The target is a eukaryotic glutaredoxin domain-containing protein, and its site poses a problem of mixed chemistry. A tyrosine, a cysteine, a proline and a phenylalanine run from a loop into the start of a helix, with charged residues on either side. A binder has to cover those rings while accommodating the charges around them. Every structure and outcome here is computed, and none is measured in an assay.

Target sequence: MALQKAKDIVSTNPVVVFSKSYCPFCVDVKQLLQQLGASFKAIELDKESDGSDIQAALAEWTGQRTVPNVFIGGKHIGGCDSTMALHKEGKLVPLLTEAGAITKSSV

Starting binder sequence: QRKKFLNLIRKLAVKVTKAQYEGLPEEEIKEVEEFFESMSEAQLLKYFKKYKKLSKKNKKVRRVFDEFFYLQ

Co-folded model of the target and the binder:
Amino acid sequence: MALQKAKDIVSTNPVVVFSKSYCPFCVDVKQLLQQLGASFKAIELDKESDGSDIQAALAEWTGQRTVPNVFIGGKHIGGCDSTMALHKEGKLVPLLTEAGAITKSSV
Amino acid sequence: QRKKFLNLIRKLAVKVTKAQYEGLPEEEIKEVEEFFESMSEAQLLKYFKKYKKLSKKNKKVRRVFDEFFYLQ
């Protein structure tokens, strides 16, 4: 079932990005997470046989049909704009750290 | 004009995406077109700068730029 699959992925990974490989917004979000040194699981819906079903389930579950669809620590963050806003406000790195996606680095 | 320039950036961005992601079906190409159509002027200019920089490091993207701007 697509909804249970989406919930399982979100619950078992510190950061999940539901994505399409060719989407420029998705690329931006993944690049930001990589630049921050965050571990994340990207689910490329365009490459999944049930990708459209998963996307529909996410819309039903979260109210967001669009990609990127970002979860941190099991919490729905939103899309590209939401993720970038959190980073600009200095809130993204703490969320990633709390989720265990960023290892503490020495100063 | 500025409107015409922004439309050219949108067309360029689609061609760059097609060069980066070979073999996209037509429905996914339409989705890519919609992504760039929905972007603000500021977002389009950001992607233009990004793709211009990429064209100096990626031969496929560079070829798209050369063909698009008649540099061949």

In the starting model, the binder surrounds the target's Tyr22 with Tyr21 and Leu24 from a loop and Glu28, Glu31, Val32 and Phe35 from its second helix. Binder Phe35, Phe36 and Met39 cover the target's Pro24, while Lys46, Tyr47 and Lys50, on the third helix, face the target's Asp28. All mutations are in the binder, and each design is made from the running best, initially this one.

## Design 1: position 28

With glutamate 28 to tryptophan, the binder is predicted to be looser than the running best. Glu28 lies against the target's Tyr22, and after the mutation the model cannot place the binder reliably. A rigid indole may be too bulky beside that ring, though without a trustworthy pose this is only an inference.

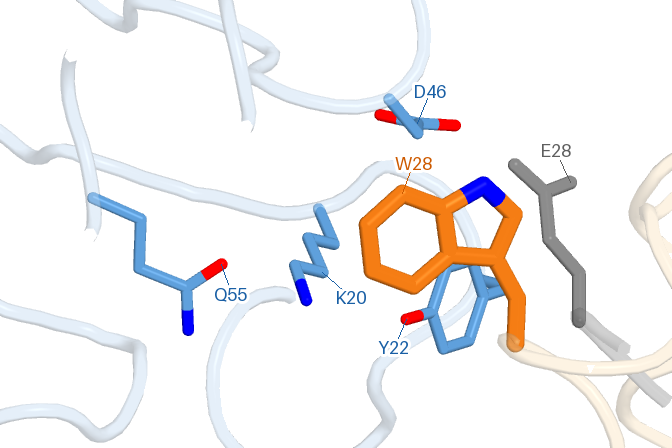
Glutamate 28 to tryptophan near target Lys20, Tyr22 and Asp46, with the old side chain in gray, the new one in orange and the target's residues in blue. Only one of the repeated predictions is pictured each time, with dashes for its possible hydrogen bonds; the description keeps to bonds found in a majority of the models.

## Design 2: positions 21 and 51

The variant carrying tyrosine 21 to threonine and tyrosine 51 to methionine is predicted to bind worse. Tyr21 rests on the target's Ser21 and Tyr22 and hydrogen bonds to the Ser21 backbone, whereas Tyr51 only grazes the target's Pro24. The variant has no dependable pose. Threonine may be too short to replace the ring at 21, but the two mutations cannot be separated.

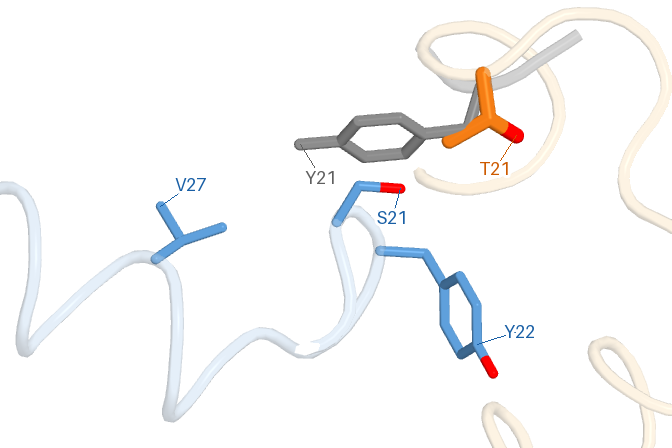
Tyrosine 21 to threonine, laid onto the earlier pose, with target Ser21, Tyr22 and Val27.

## Design 3: position 46

What lysine 46 to alanine produces is weaker predicted binding. Lys46 forms a salt bridge with the target's Asp28, which a methyl group cannot do, and the binder's placement becomes uncertain. The loss could reflect that particular bridge or simply less positive charge near an acidic residue.

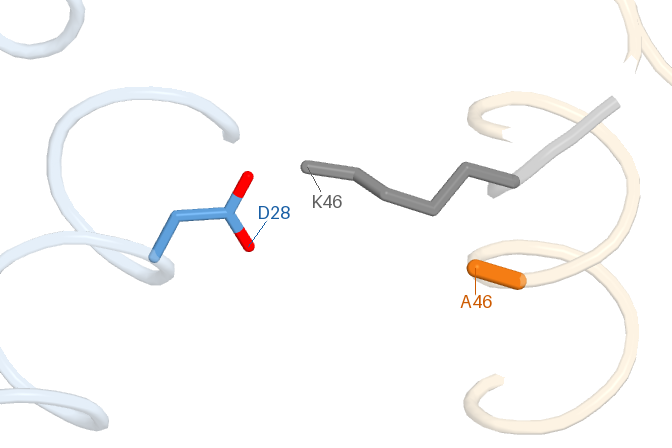
Lysine 46 to alanine, with target Asp28.

## Design 4: positions 31 and 36

Glutamate 31 to asparagine with phenylalanine 36 to leucine leaves the binder likely looser than the running best. Glu31 lies against the target's Lys20 and Tyr22, making a salt bridge to the first and a hydrogen bond to the second, and Phe36 touches the target's Pro24. No reliable complex emerges. Asparagine is shorter and uncharged, and leucine offers proline no aromatic face, so either could be responsible.

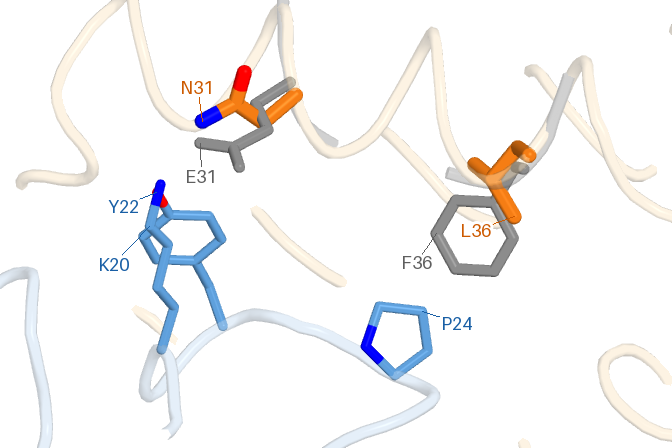
Glutamate 31 to asparagine and phenylalanine 36 to leucine, laid onto the earlier pose, with target Lys20, Tyr22 and Pro24.

## Design 5: position 47

The tyrosine 47 to tryptophan variant is expected to bind the target worse. Tyr47 contacts the target's Pro24 and Asp28, with hydrogen bonds to the proline's backbone and to the aspartate. With tryptophan, the model settles on no clear pose. The indole can still donate a hydrogen bond, so its size or the position of its donor is the likelier difficulty.

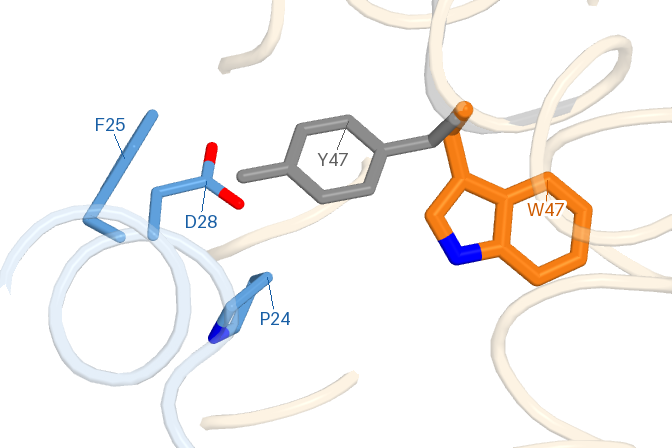
Tyrosine 47 to tryptophan, laid onto the earlier pose, with target Pro24, Phe25 and Asp28.

## Design 6: positions 32 and 39

Valine 32 to isoleucine together with methionine 39 to leucine produces weaker binding in the prediction. Val32 sits against the target's Tyr22, and Met39, in a loop, lies over the target's Pro24 and Phe25. Both replacements stay hydrophobic, yet the pose is no longer dependable. Shape probably matters at one or both positions, since isoleucine adds a carbon and leucine trades a flexible chain for a branched one.

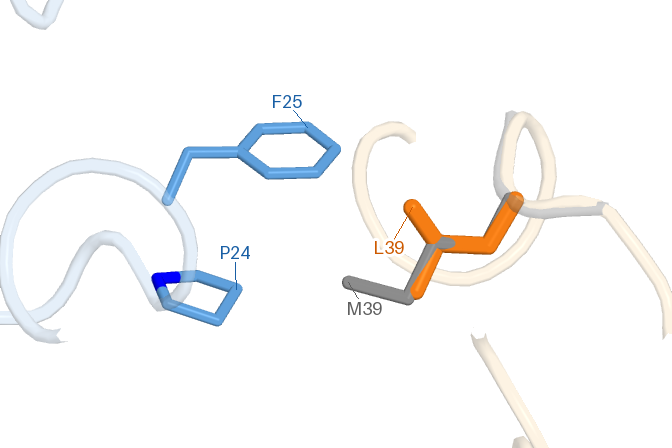
Methionine 39 to leucine, laid onto the earlier pose, with target Pro24 and Phe25.

## Design 7: position 47

With tyrosine 47 to histidine, the binder is predicted to be tighter, and this becomes the running best. His47 keeps the contact with the target's Pro24 and the hydrogen bond to its Asp28, but gives up the backbone hydrogen bond and the packing against Asp28. Binder Lys46 also loses its salt bridge, so that bridge is evidently dispensable here. The lost contacts do not explain a gain, but histidine, tyrosine and tryptophan together suggest that a compact polar ring fits best.

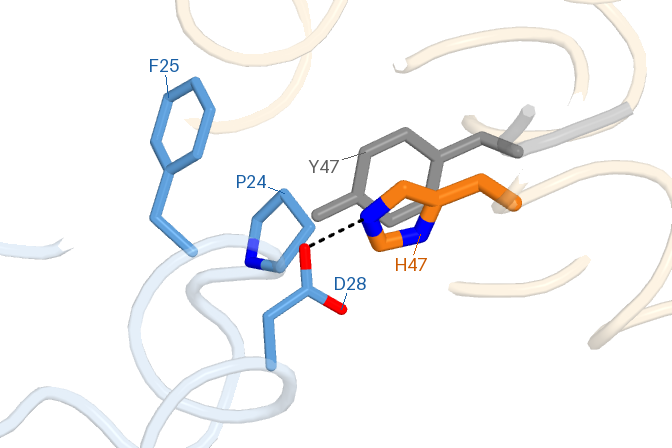
Tyrosine 47 to histidine, with target Pro24, Phe25 and Asp28.

## Design 8: position 50

The lysine 50 to arginine variant is predicted to bind better and is carried forward. Arg50 does what Lys50 did, forming a salt bridge with the target's Asp28 and a hydrogen bond with its Gln31. The flat guanidinium group offers more hydrogen-bonding geometries than an amine, which may help, but the contacts themselves show no difference.

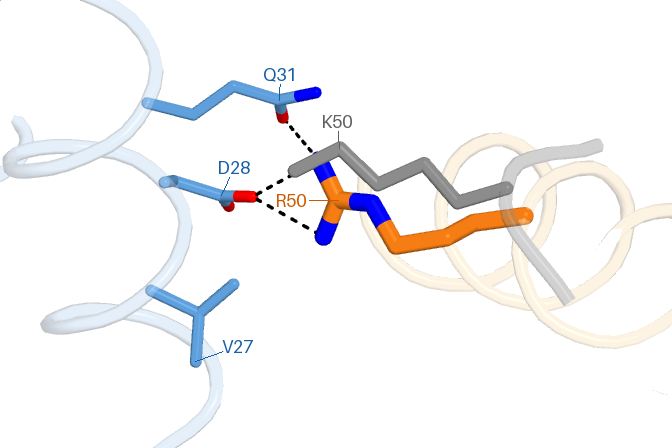
Lysine 50 to arginine, with target Val27, Asp28 and Gln31.

## Design 9: positions 39 and 43

What methionine 39 to glutamate and glutamine 43 to tyrosine produce is much weaker predicted binding. Met39 covers the target's Pro24 and Phe25, while Gln43 just brushes the target's Phe25 and Asp81. The variant cannot be placed with confidence. A carboxylate is a poor partner for two nonpolar rings, although the added bulk at 43 may also contribute.

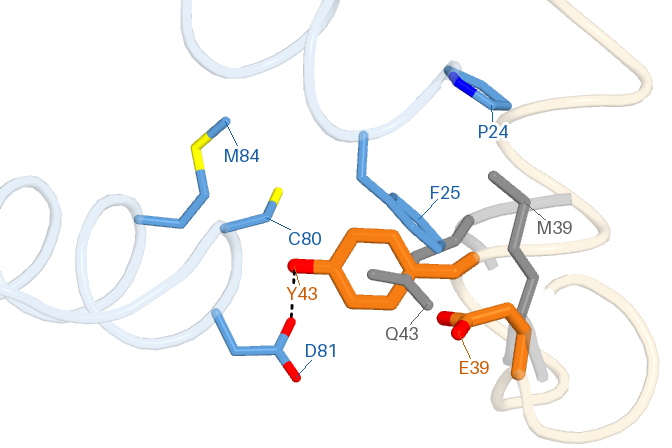
Methionine 39 to glutamate and glutamine 43 to tyrosine, with target Pro24, Phe25 and Asp81.

## Design 10: positions 28 and 35

Glutamate 28 to glutamine with phenylalanine 35 to alanine gives a binder likely on par with the running best, which stays as it is. Gln28 touches the target's Tyr22 just as glutamate does. Phe35 spans the target's Tyr22, Cys23, Pro24 and Phe25, whereas Ala35 reaches only the last two, and binder Val32 now touches Pro24 as well. That repacking may compensate for the missing ring, or one mutation may offset the other.

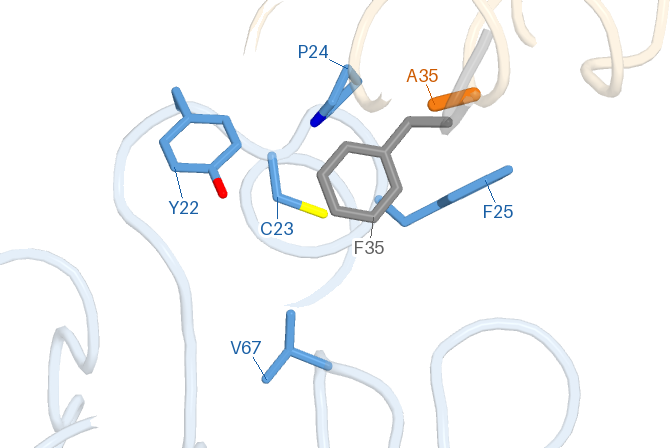
Phenylalanine 35 to alanine, with target Tyr22, Cys23, Pro24 and Phe25.

## Design 11: positions 24 and 28

The variant with leucine 24 to isoleucine and glutamate 28 to valine is predicted to bind far worse. Both original residues lie against the target's Tyr22. Val28 still does, but Ile24 makes no consistent contact with the target. Branching next to the backbone may keep isoleucine from reaching the ring, and valine is also less favorable in a helix, so the blame cannot be assigned.

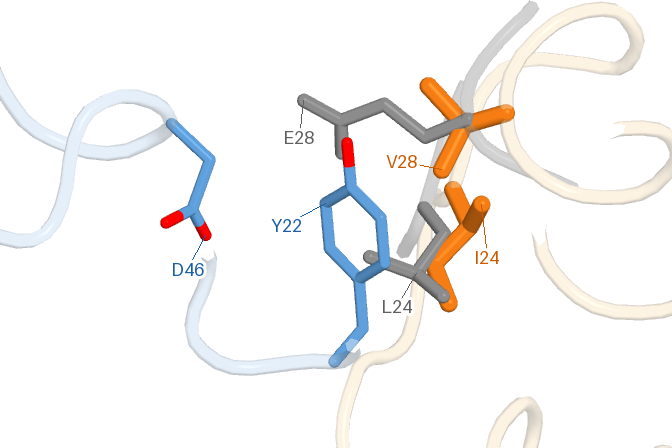
Leucine 24 to isoleucine and glutamate 28 to valine, with target Tyr22 and Asp46.

## Design 12: positions 21 and 46

Tyrosine 21 to histidine together with lysine 46 to arginine produces tighter predicted binding, and both pass into the running best. His21 stays against the target's Ser21 and Tyr22 without the backbone hydrogen bond, and binder Thr17 now reaches Tyr22 too. Neither lysine nor arginine at 46 holds a steady contact at this stage, and binder Arg50 loses its bonds to the target's Asp28 and Gln31. The smaller ring may let the binder close around Tyr22, but neither mutation is tested alone.

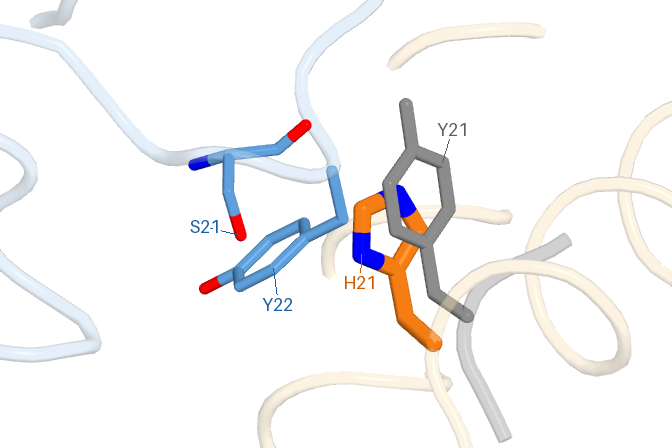
Tyrosine 21 to histidine, with target Ser21 and Tyr22.

## Design 13: position 24

With leucine 24 to tyrosine, the binder is predicted to be much looser than the running best. Leu24 helps enclose the target's Tyr22, and the substitution leaves no credible pose. Taken with the isoleucine variant, this suggests a space that suits leucine's shape and has little room for a long, rigid ring.

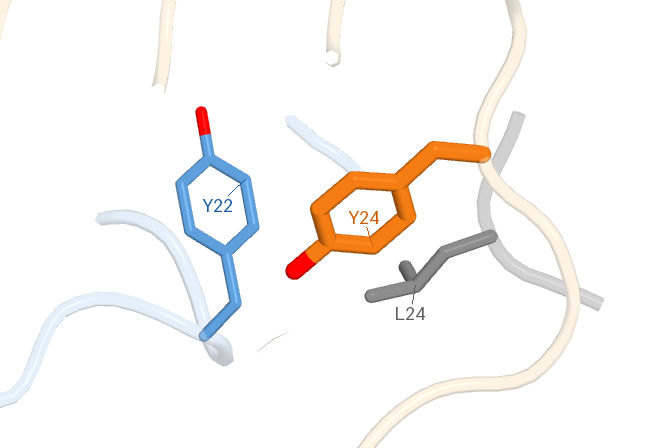
Leucine 24 to tyrosine, with target Tyr22.

## Design 14: positions 35 and 36

The variant combining phenylalanine 35 to arginine and phenylalanine 36 to aspartate is expected to bind far worse. The two rings cover the target from Tyr22 to Phe25, both touching Pro24, and the model cannot position the variant reliably. Since alanine is tolerated at 35 in design 10, losing that ring is an unlikely explanation by itself. Burying charge on this patch, or losing the ring at 36, is more plausible.

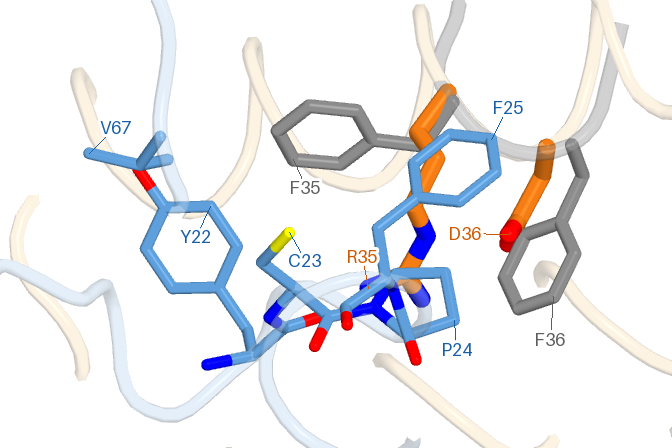
Phenylalanine 35 to arginine and phenylalanine 36 to aspartate, laid onto the earlier pose, with target Tyr22, Cys23, Pro24 and Phe25.

## Design 15: position 32

What valine 32 to glutamate produces is much weaker binding in the model. Val32 presents a small nonpolar surface to the target's Tyr22, and with glutamate the pose becomes unreliable. A longer, charged side chain probably has neither room nor a partner here, and a tight space would also fit the result of the isoleucine pair in design 6.

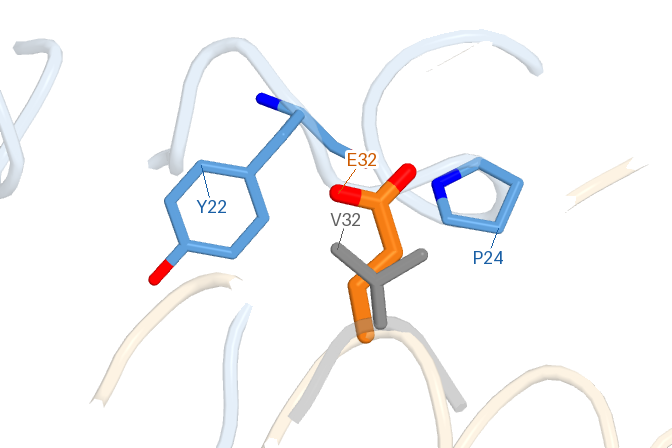
Valine 32 to glutamate, laid onto the earlier pose, with target Tyr22 and Pro24.

## Design 16: positions 4 and 36

Lysine 4 to methionine with phenylalanine 36 to tyrosine makes the binder likely tighter than the running best, and both are kept. Position 4, in the first helix, has no lasting target contact with either residue. Tyr36 lies on the target's Pro24 as Phe36 did, preserving the favorable pairing of an aromatic face with a proline ring. The contacts do not account for the gain or show which mutation supplies it.

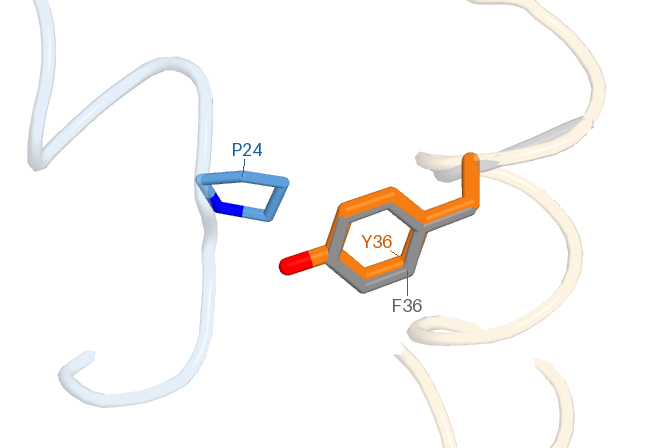
Phenylalanine 36 to tyrosine, with target Pro24.

## The final design

Design 16 is the best overall, with a confidently modelled interface and far better predicted binding than the start. It carries Met4, His21, Tyr36, Arg46, His47 and Arg50. In this model, Arg46 forms the salt bridge to the target's Asp28, His47 both touches and hydrogen bonds to that aspartate, and Arg50 lies against the target's Val27.

Final binder sequence: QRKMFLNLIRKLAVKVTKAQHEGLPEEEIKEVEEFYESMSEAQLLRHFKRYKKLSKKNKKVRRVFDEFFYLQ

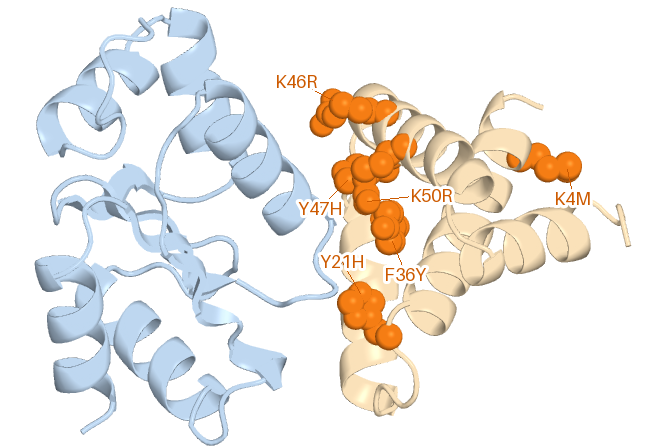
The whole final complex, with the target in pale blue, the binder in pale orange and the side chains that differ from the start as orange spheres.

## What this target wants

The predictions favor a close-fitting enclosure around the target's Tyr22. In the binder, that means leucine at 24, valine at 32, a ring such as histidine at 21, and glutamate or glutamine at 28. Glu31 ties this group to the target's Lys20, though it is never changed alone.

Over the target's Pro24 and Phe25, they favor uncharged cover, with an aromatic ring at binder position 36 and methionine at 39. Position 35 appears to tolerate a smaller nonpolar residue. Near the target's Asp28, they favor histidine at 47 and basic side chains at 46 and 50, with the salt bridge passing between those two from model to model.

The predictions argue against tryptophan at 28 or 47, tyrosine at 24, alanine at 46 and glutamate at 32. Paired mutations also caution against new charges at 35, 36 and 39, and against assuming that similar hydrophobic side chains are interchangeable.